# Designing a minibinder for a sugar transporter subunit

The target was subunit IIA of a PTS lactose/cellobiose transporter from an unclassified Faecalibacterium, possibly one domain of it. Its site was a largely helical surface, faced by two helices of a 76-residue binder.

Target sequence: MTEEMESILCELISAAGAARSSYIGAIQAAKTGQGDPAALMAEGDKYFEQAHDFHHDLLTKEGEGESQPVTLFAVHVEDQMMCAETFRILAQEFIDLYQSRDKK

Starting binder: SNEEKISRIIDIFFSLMYRKVRIKIFLFNKQNGSKNFFDDDDDDDEGKKLKKIFLSIILKDIGEELKIFLKFLDDN

The two are predicted to dock like this:
């Protein structure tokens, strides 16, 4: 794995982690009524788009013939993307649930 | 109803977890030339260690997500 690829993977992990933290924060804000769930979802989406941009860079380099074998680090990177996606989907559903309960 | 929303949230969570585990095992099998992750009859000591480390990583990640999910679900 090249130094350039390692840098892109590290940036991807950082952005995906930030997205996940923002989405979890959105659920907490909706649960407590303190803060702004929509703003935290938007912040999460900003970081998630950054993670996808880095992921696209990896795919572009693979198409240029810079393919690399699957490693535990690369699998962990994909897992971080999936973790961020998981909490994005769940946060939307939990926010809807909490707001529905408040109407009663 | 809230019960229907909770049931959907549970279904979504487990569907996403199942997908993640399947993808991780598929990627591991493709990299290591294995067609059956759980069949280690022909694996040497290094192969068995690698599978054990990989499984430990999967289980840790699942456990962390499940803990967070249950915290929010239980409070409802």
């Amino acid at each position: 794995m090249t130094e350039e690829m390692e840098s892109i993977l590290c940036e991807l992990i950082s952005a995906a982690g930030a997205a996940r933290s923002s989405y979890i924060g959105a659920i907490q804000a909706a649960k407590t009524g303190q803060g702004d769930p929509a703003a935290l979802m938007a912040e999460g989406d900003k970081y998630f788009e950054q993670a996808h941009d880095f992921h696209h860079d990896l795919l572009t380099k693979e198409g240029e013939g810079e393919s690399q074998p699957v490693t535990l680090f690369a699998v962990h990177v994909e897992d971080q993307m999936m973790c961020a996606e998981t909490f994005r989907i769940l946060a939307q559903e939990f926010i809807d649930l909490y707001q529905s309960r408040d109407k009663k | 109803s809230n019960e229907e929303k909770i049931s959907r949230i549970i279904d979504i969570f487990f569907s996403l977890m199942y997908r993640k585990v399947r993808i991780k095992i598929f990627l591991f099998n493709k990299q290591n030339g294995s067609k059956n992750f759980f069949d280690d009859d022909d694996d040497d000591d290094e192969g068995k260690k690698l599978k054990k480390i990989f499984l430990s990583i999967i289980l840790k990640d699942i456990g962390e997500e499940l803990k967070i999910f249950l915290k929010f679900l239980d409070d409802n």

All structures and outcomes here were computed, and none was measured. Each mutant was built on the best design so far and compared with it. Substituted residues belong to the binder, and their contact partners to the target.

## 1. Arg19→Lys/Lys24→Leu/Glu65→Asp

Arg19 and Lys24 formed salt bridges with target Glu85 and Asp79, and Glu65 lay against target Phe87. The mutant was predicted to strengthen binding and was kept. Both bridges disappeared, but Asp65 retained Phe87 and paired with target Arg20, perhaps because the shorter acid placed its charge better.

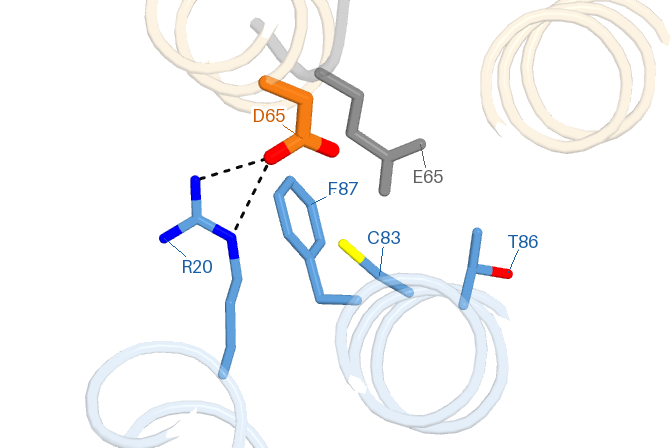
Glu65→Asp near target Arg20 and Phe87, with the old side chain gray, the new one orange and target residues blue. These views use one predicted model apiece and draw its polar contacts as dashes; the description keeps to bonds found in a majority of the models.

## 2. Phe54→Ile/Asp65→Trp/Asn76→Ile

Phe54 touched target Leu72, Asp65 paired with Arg20, and Asn76 met Leu97 and hydrogen-bonded to Arg101. By the model, this mutant was far less likely to bind. No reliable complex emerged. Exchanging a small acid for a bulky ring was one plausible cause.

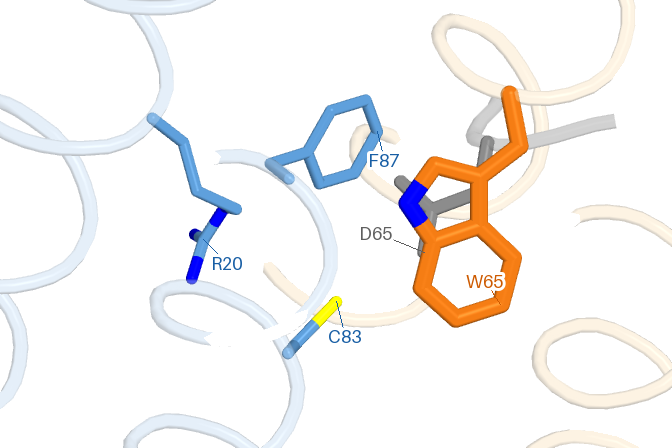
Asp65→Trp beside target Arg20, Cys83 and Phe87.

## 3. Ile9→Leu/Asn76→Leu

Ile9 rested against target Glu93, Phe94 and Leu97, while Asn76, just beyond helix 2, met Leu97 and Arg101. The pair was expected to enhance affinity and was carried forward. Leu9 additionally reached target Leu90, and Leu76 nestled against Phe94, Leu97 and Tyr98. Fuller coverage of this hydrophobic patch probably outweighed the lost hydrogen bond to Arg101.

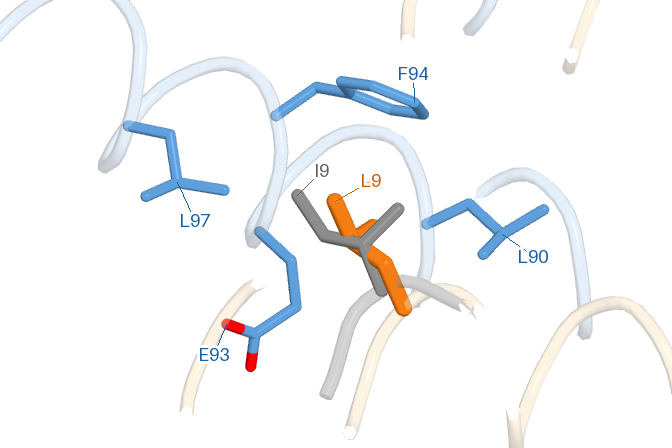
Ile9→Leu among target Leu90, Glu93, Phe94 and Leu97.

## 4. Leu9→Phe/Ile68→Leu

Leu9 contacted target Leu90, Glu93, Phe94 and Leu97, and Ile68 touched target Ile24. Predicted binding weakened sharply. The binder shifted, and Phe9 missed Leu90, although Leu68 added Phe87. The ring may have been too large for a space that accommodated isoleucine and leucine.

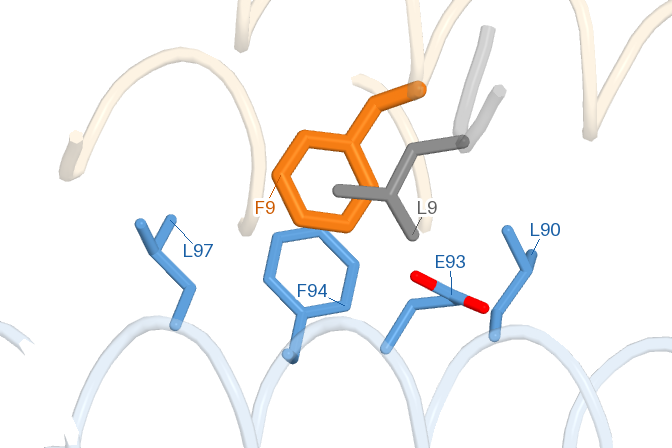
Leu9→Phe with target Leu90, Phe94 and Leu97.

## 5. Leu50→Gln/Ile58→Arg/Phe69→Tyr

Leu50 lay on target Leu72 and Phe73, Ile58 grazed Asp79, and Phe69 met Phe94. The model rated the mutant much less likely to bind and could not place it confidently. All three substitutions added polarity, which may have been costly against the hydrophobic partners.

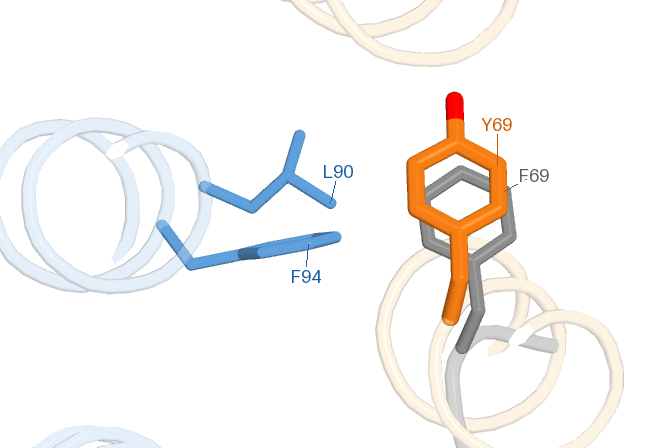
Phe69→Tyr near target Leu90 and Phe94.

## 6. Phe13→Leu/Asp42→Glu/Leu50→Tyr

Phe13 touched target Leu90, Leu50 touched target Leu72 and Phe73, and the loop residue Asp42 had no stable partner. Expected affinity fell steeply. Leu13 kept Leu90 and Glu42 stayed free, while Tyr50 lost Phe73. These modest differences did not explain so large a drop.

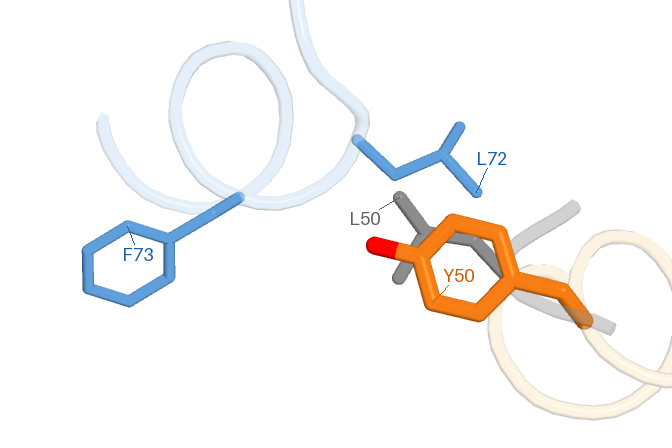
Leu50→Tyr by target Leu72 and Phe73, with the old binder overlaid on the new pose.

## 7. Leu27→Phe/Asp41→His/Leu73→Ser

Leu27 contacted target Leu72, Leu73 brushed target Phe94, and Asp41 made no lasting contact. The combination was predicted to weaken binding. Phe27 moved to target Val75 and Glu78, Ser73 met Phe94, and His41 remained free. Binder Leu16 lost target Met82, but no clear cause stood out.

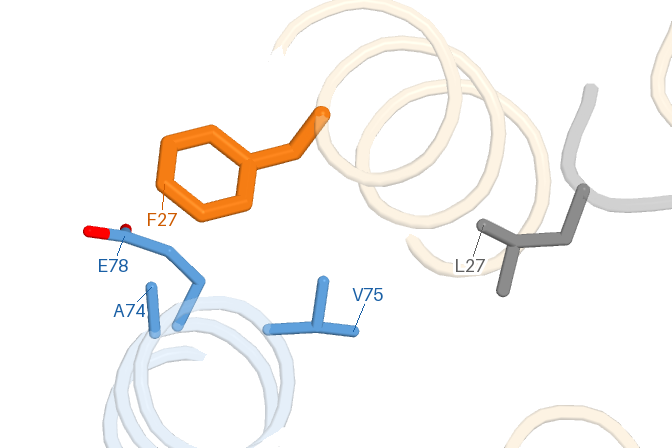
Leu27→Phe near target Val75 and Glu78, with the old binder overlaid on the new pose.

## 8. Ile12→Trp/Asp75→Tyr

Ile12 sat against target Ile89 and Leu90. Asp75 formed a salt bridge with target Lys31 and a backbone hydrogen bond to Arg101. The mutant was far less likely to bind, by the model, and had no dependable placement. Crowding by either ring, or loss of the charge pair, could have been responsible.

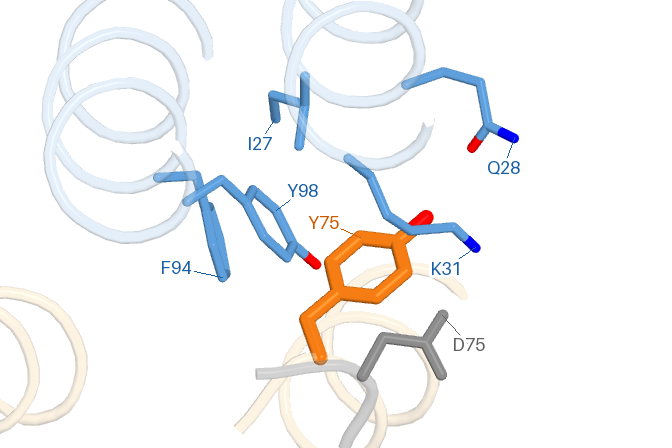
Asp75→Tyr near target Lys31 and Tyr98, with the mutant overlaid on the earlier design's pose.

## 9. Ile53→Glu/Asp61→Ser

Ile53 had no steady partner, while Asp61 hydrogen-bonded to target Gln80 and lay close to target Asp79. Predicted binding strengthened, and this became the best design so far. The binder repositioned, Glu53 met target Leu72, and Ser61 hydrogen-bonded to Asp79. Replacing repulsion between two acids with a hydrogen bond probably helped.

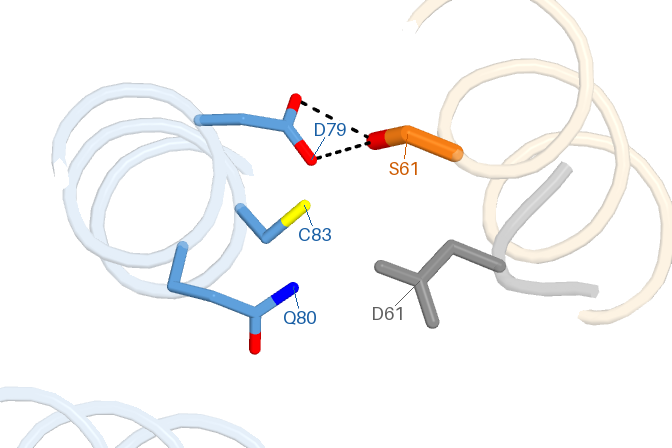
Asp61→Ser beside target Asp79, Gln80 and Cys83.

## 10. Ile23→Pro/Leu27→Phe/Leu76→Ile

Ile23 touched target Met82, Leu27 now met Val75 and Glu78, and Leu76 covered Phe94, Leu97 and Tyr98. These substitutions were expected to reduce affinity. Ile76 kept its partners, but Pro23 lost contact and Phe27 moved to target Val70. Proline, lacking a backbone NH, may have distorted helix 1.

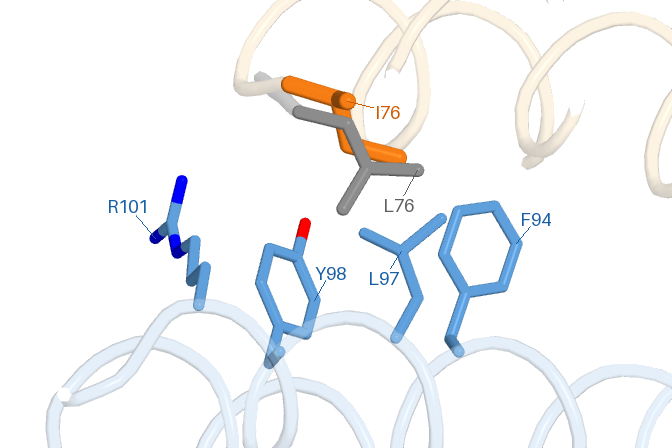
Leu76→Ile against target Phe94, Leu97 and Tyr98.

## 11. Phe54→Leu/Phe69→Ile/Phe72→Met

Phe54 contacted target Val75, and Phe69 contacted Leu90 and Phe94. Phe72 spanned target Ile24, Ile27, Gln28, Lys31, Phe94 and Tyr98. The model judged binding less likely. Leu54 and Ile69 gained neighbors, but Met72 lost its packing against Ile24, Lys31 and Tyr98, suggesting that a flexible chain filled this pocket less well than a ring.

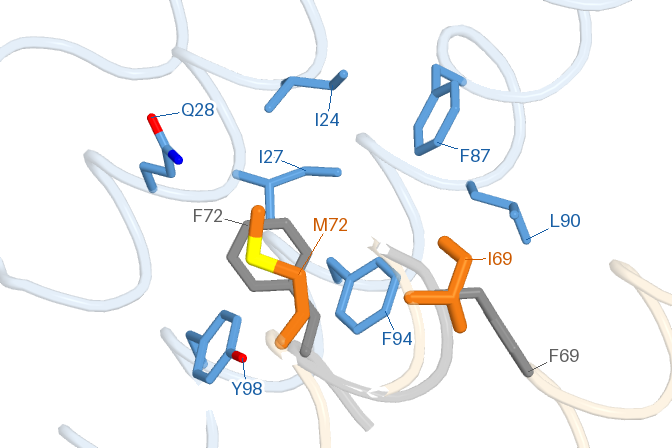
Phe72→Met/Phe69→Ile among target Ile24, Ile27, Leu90 and Phe94.

## 12. Phe69→Tyr/Phe72→Ser

Phe69 bridged target Leu90 and Phe94, and Phe72 occupied the pocket between target Ile24 and Tyr98. Weaker binding was predicted. Both replacements packed only against Phe94, although the backbone hydrogen bond from position 72 to Tyr98 survived. Serine presumably left much of the pocket empty.

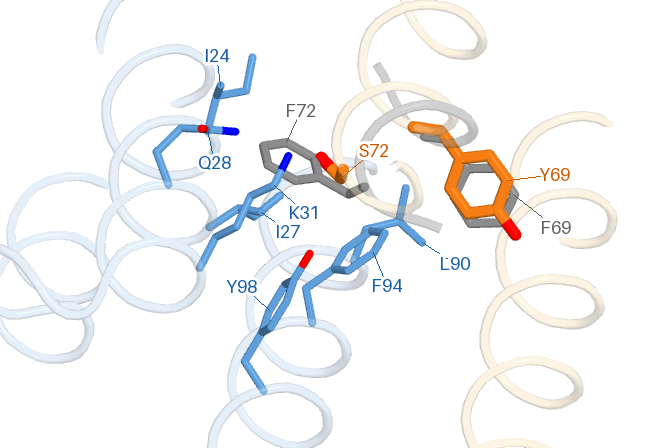
Phe69→Tyr/Phe72→Ser near target Ile24, Leu90, Phe94 and Tyr98.

## 13. Leu24→Tyr/Phe28→His/Phe69→Met

Leu24 had by now settled against target Val75, Glu78, Asp79 and Met82. Phe28 skimmed target Leu72, and Phe69 met Leu90 and Phe94. A large reduction in affinity was expected. Neither Tyr24 nor His28 held a contact, and Met69 lost Leu90, so poorer packing on both helices was the likely reason.

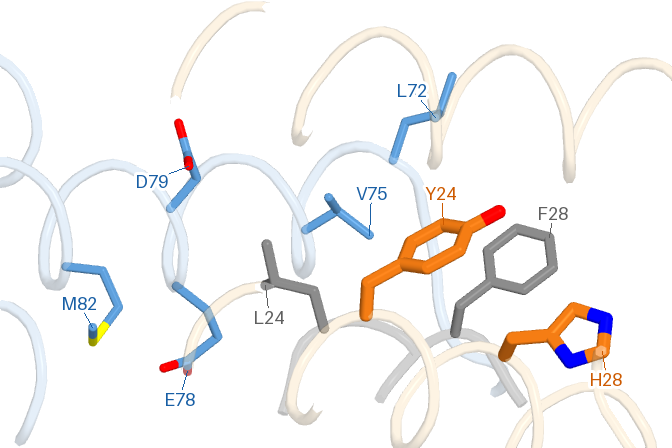
Leu24→Tyr/Phe28→His near target Leu72, Val75, Glu78 and Met82.

## 14. Lys5→Asp/Met17→Gln/Ile23→Thr

Lys5, Met17 and Ile23 touched target Leu97, Thr86 and Met82, respectively. This mutant was more likely to bind, by the model, and was adopted. Asp5 and Thr23 kept their partners, while Gln17 only grazed Thr86. Elsewhere, binder Phe13, Lys19 and Asp65 gained target Thr86, Met82 and Cys83, so a subtle resettling may have helped.

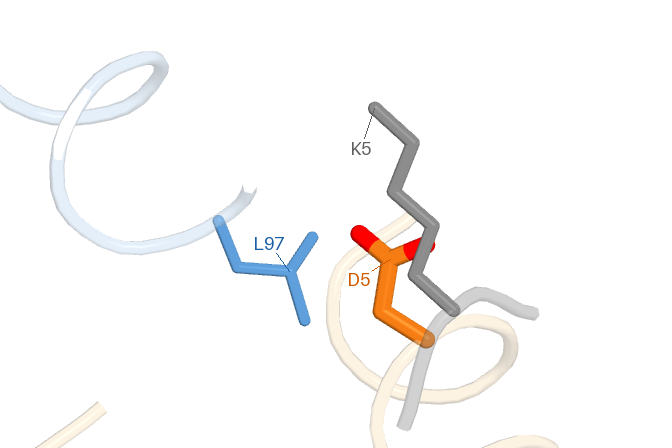
Lys5→Asp beside target Leu97.

## 15. Leu16→Phe/Asp65→Asn

Leu16 lay against target Thr86 and Ile89. Asp65 paired with target Arg20 and touched Cys83 and Phe87. The pair was predicted to weaken binding. Phe16 added Glu85, but Asn65 lost Cys83 and offered Arg20 only a hydrogen bond. As with tryptophan here, the missing negative charge probably mattered.

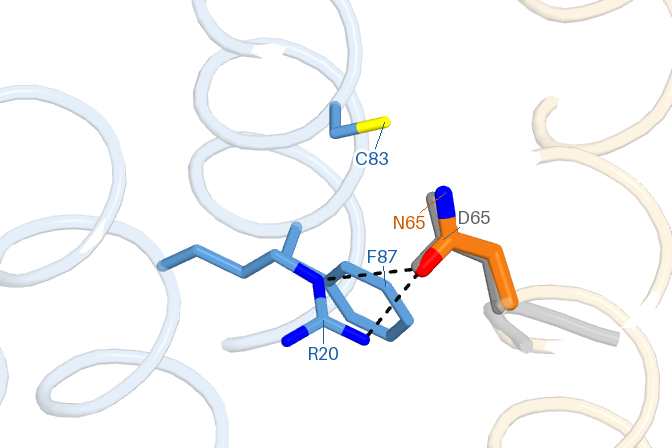
Asp65→Asn with target Arg20, Cys83 and Phe87.

## 16. Phe28→Leu/Ile68→Phe

Phe28 now touched target Thr71, and Ile68 met target Ile24 and Phe87. Expected affinity declined. Leu28 switched to target Val75, and Phe68 added Arg20, while binder Phe72 lost Lys31. The larger residue at 68 may have disturbed its neighbor one helical turn away.

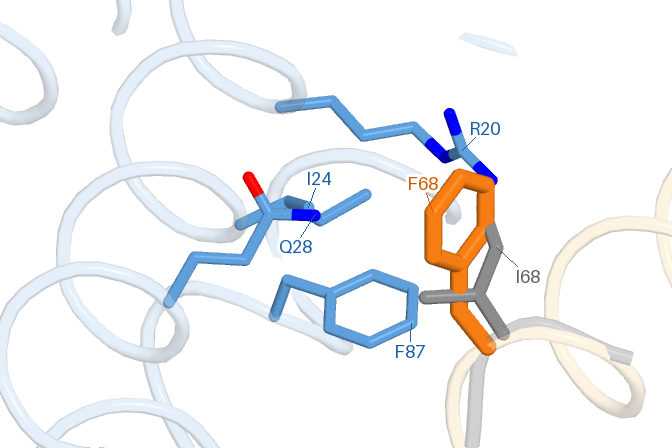
Ile68→Phe near target Arg20, Ile24 and Phe87.

## 17. Lys19→Phe/Leu24→Lys/Phe28→His

Lys19 contacted target Met82, Leu24 met Glu78 and Asp79, and Phe28 touched Thr71. By the model, the mutant was less likely to bind. Phe19 kept Met82, but Lys24 touched only Glu78, without a salt bridge, and His28 lost contact. Binder Thr23 and Leu27 also lost their partners, suggesting that this end of helix 1 had loosened.

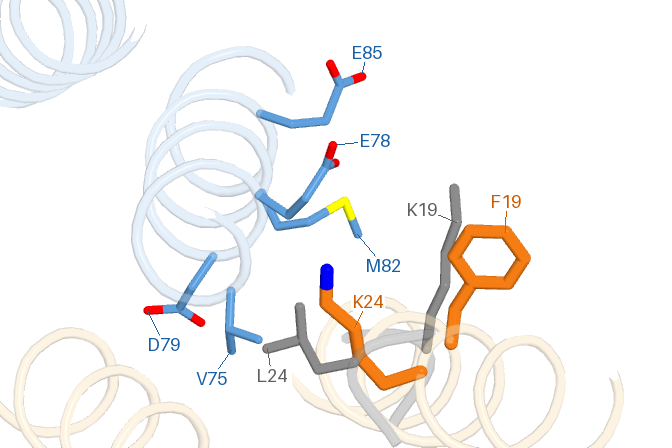
Leu24→Lys/Lys19→Phe near target Glu78, Asp79 and Met82.

## What the predictions favored

Mutant 14 was the overall best, carrying the substitutions from mutants 1, 3, 9 and 14. It was predicted to bind far better than the start, with a confidently modelled interface.

Final binder: SNEEDISRLIDIFFSLQYKKVRTLIFLFNKQNGSKNFFDDDDDDDEGKKLKKEFLSIILKSIGEDLKIFLKFLDDL

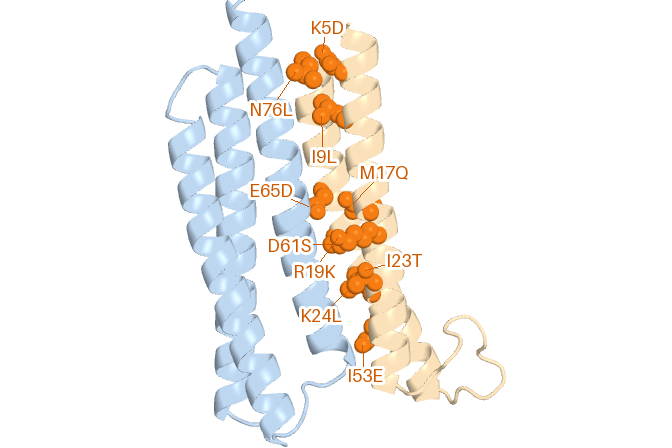
The final complex, with the target pale blue, the binder pale orange and side chains that differ from the start as orange spheres.

Because substitutions always came in groups, individual preferences remained inferences. The predictions favored hydrophobic coverage of target Leu90, Phe94, Leu97 and Tyr98, shared among binder Leu9, Ile12, Phe13, Phe69 and Leu76. Binder Phe72 supplied a broad ring reaching target Ile24 and Ile27, with Ile68 alongside. At the other end, binder Leu24, Leu27, Phe28, Leu50 and Phe54 covered the stretch from target Thr71 to Asp79.

Around this packing, the predictions favored matched polar groups: binder Asp65 opposite target Arg20, Asp75 opposite Lys31, Arg8 opposite Glu93, and Lys20 with a neutral Ser61 at Asp79. They argued against an acid at binder position 61, loss of charge at 65 or 75, larger rings at 9, 12, 24, 27 or 68, replacement of Phe69 or Phe72, and proline within helix 1.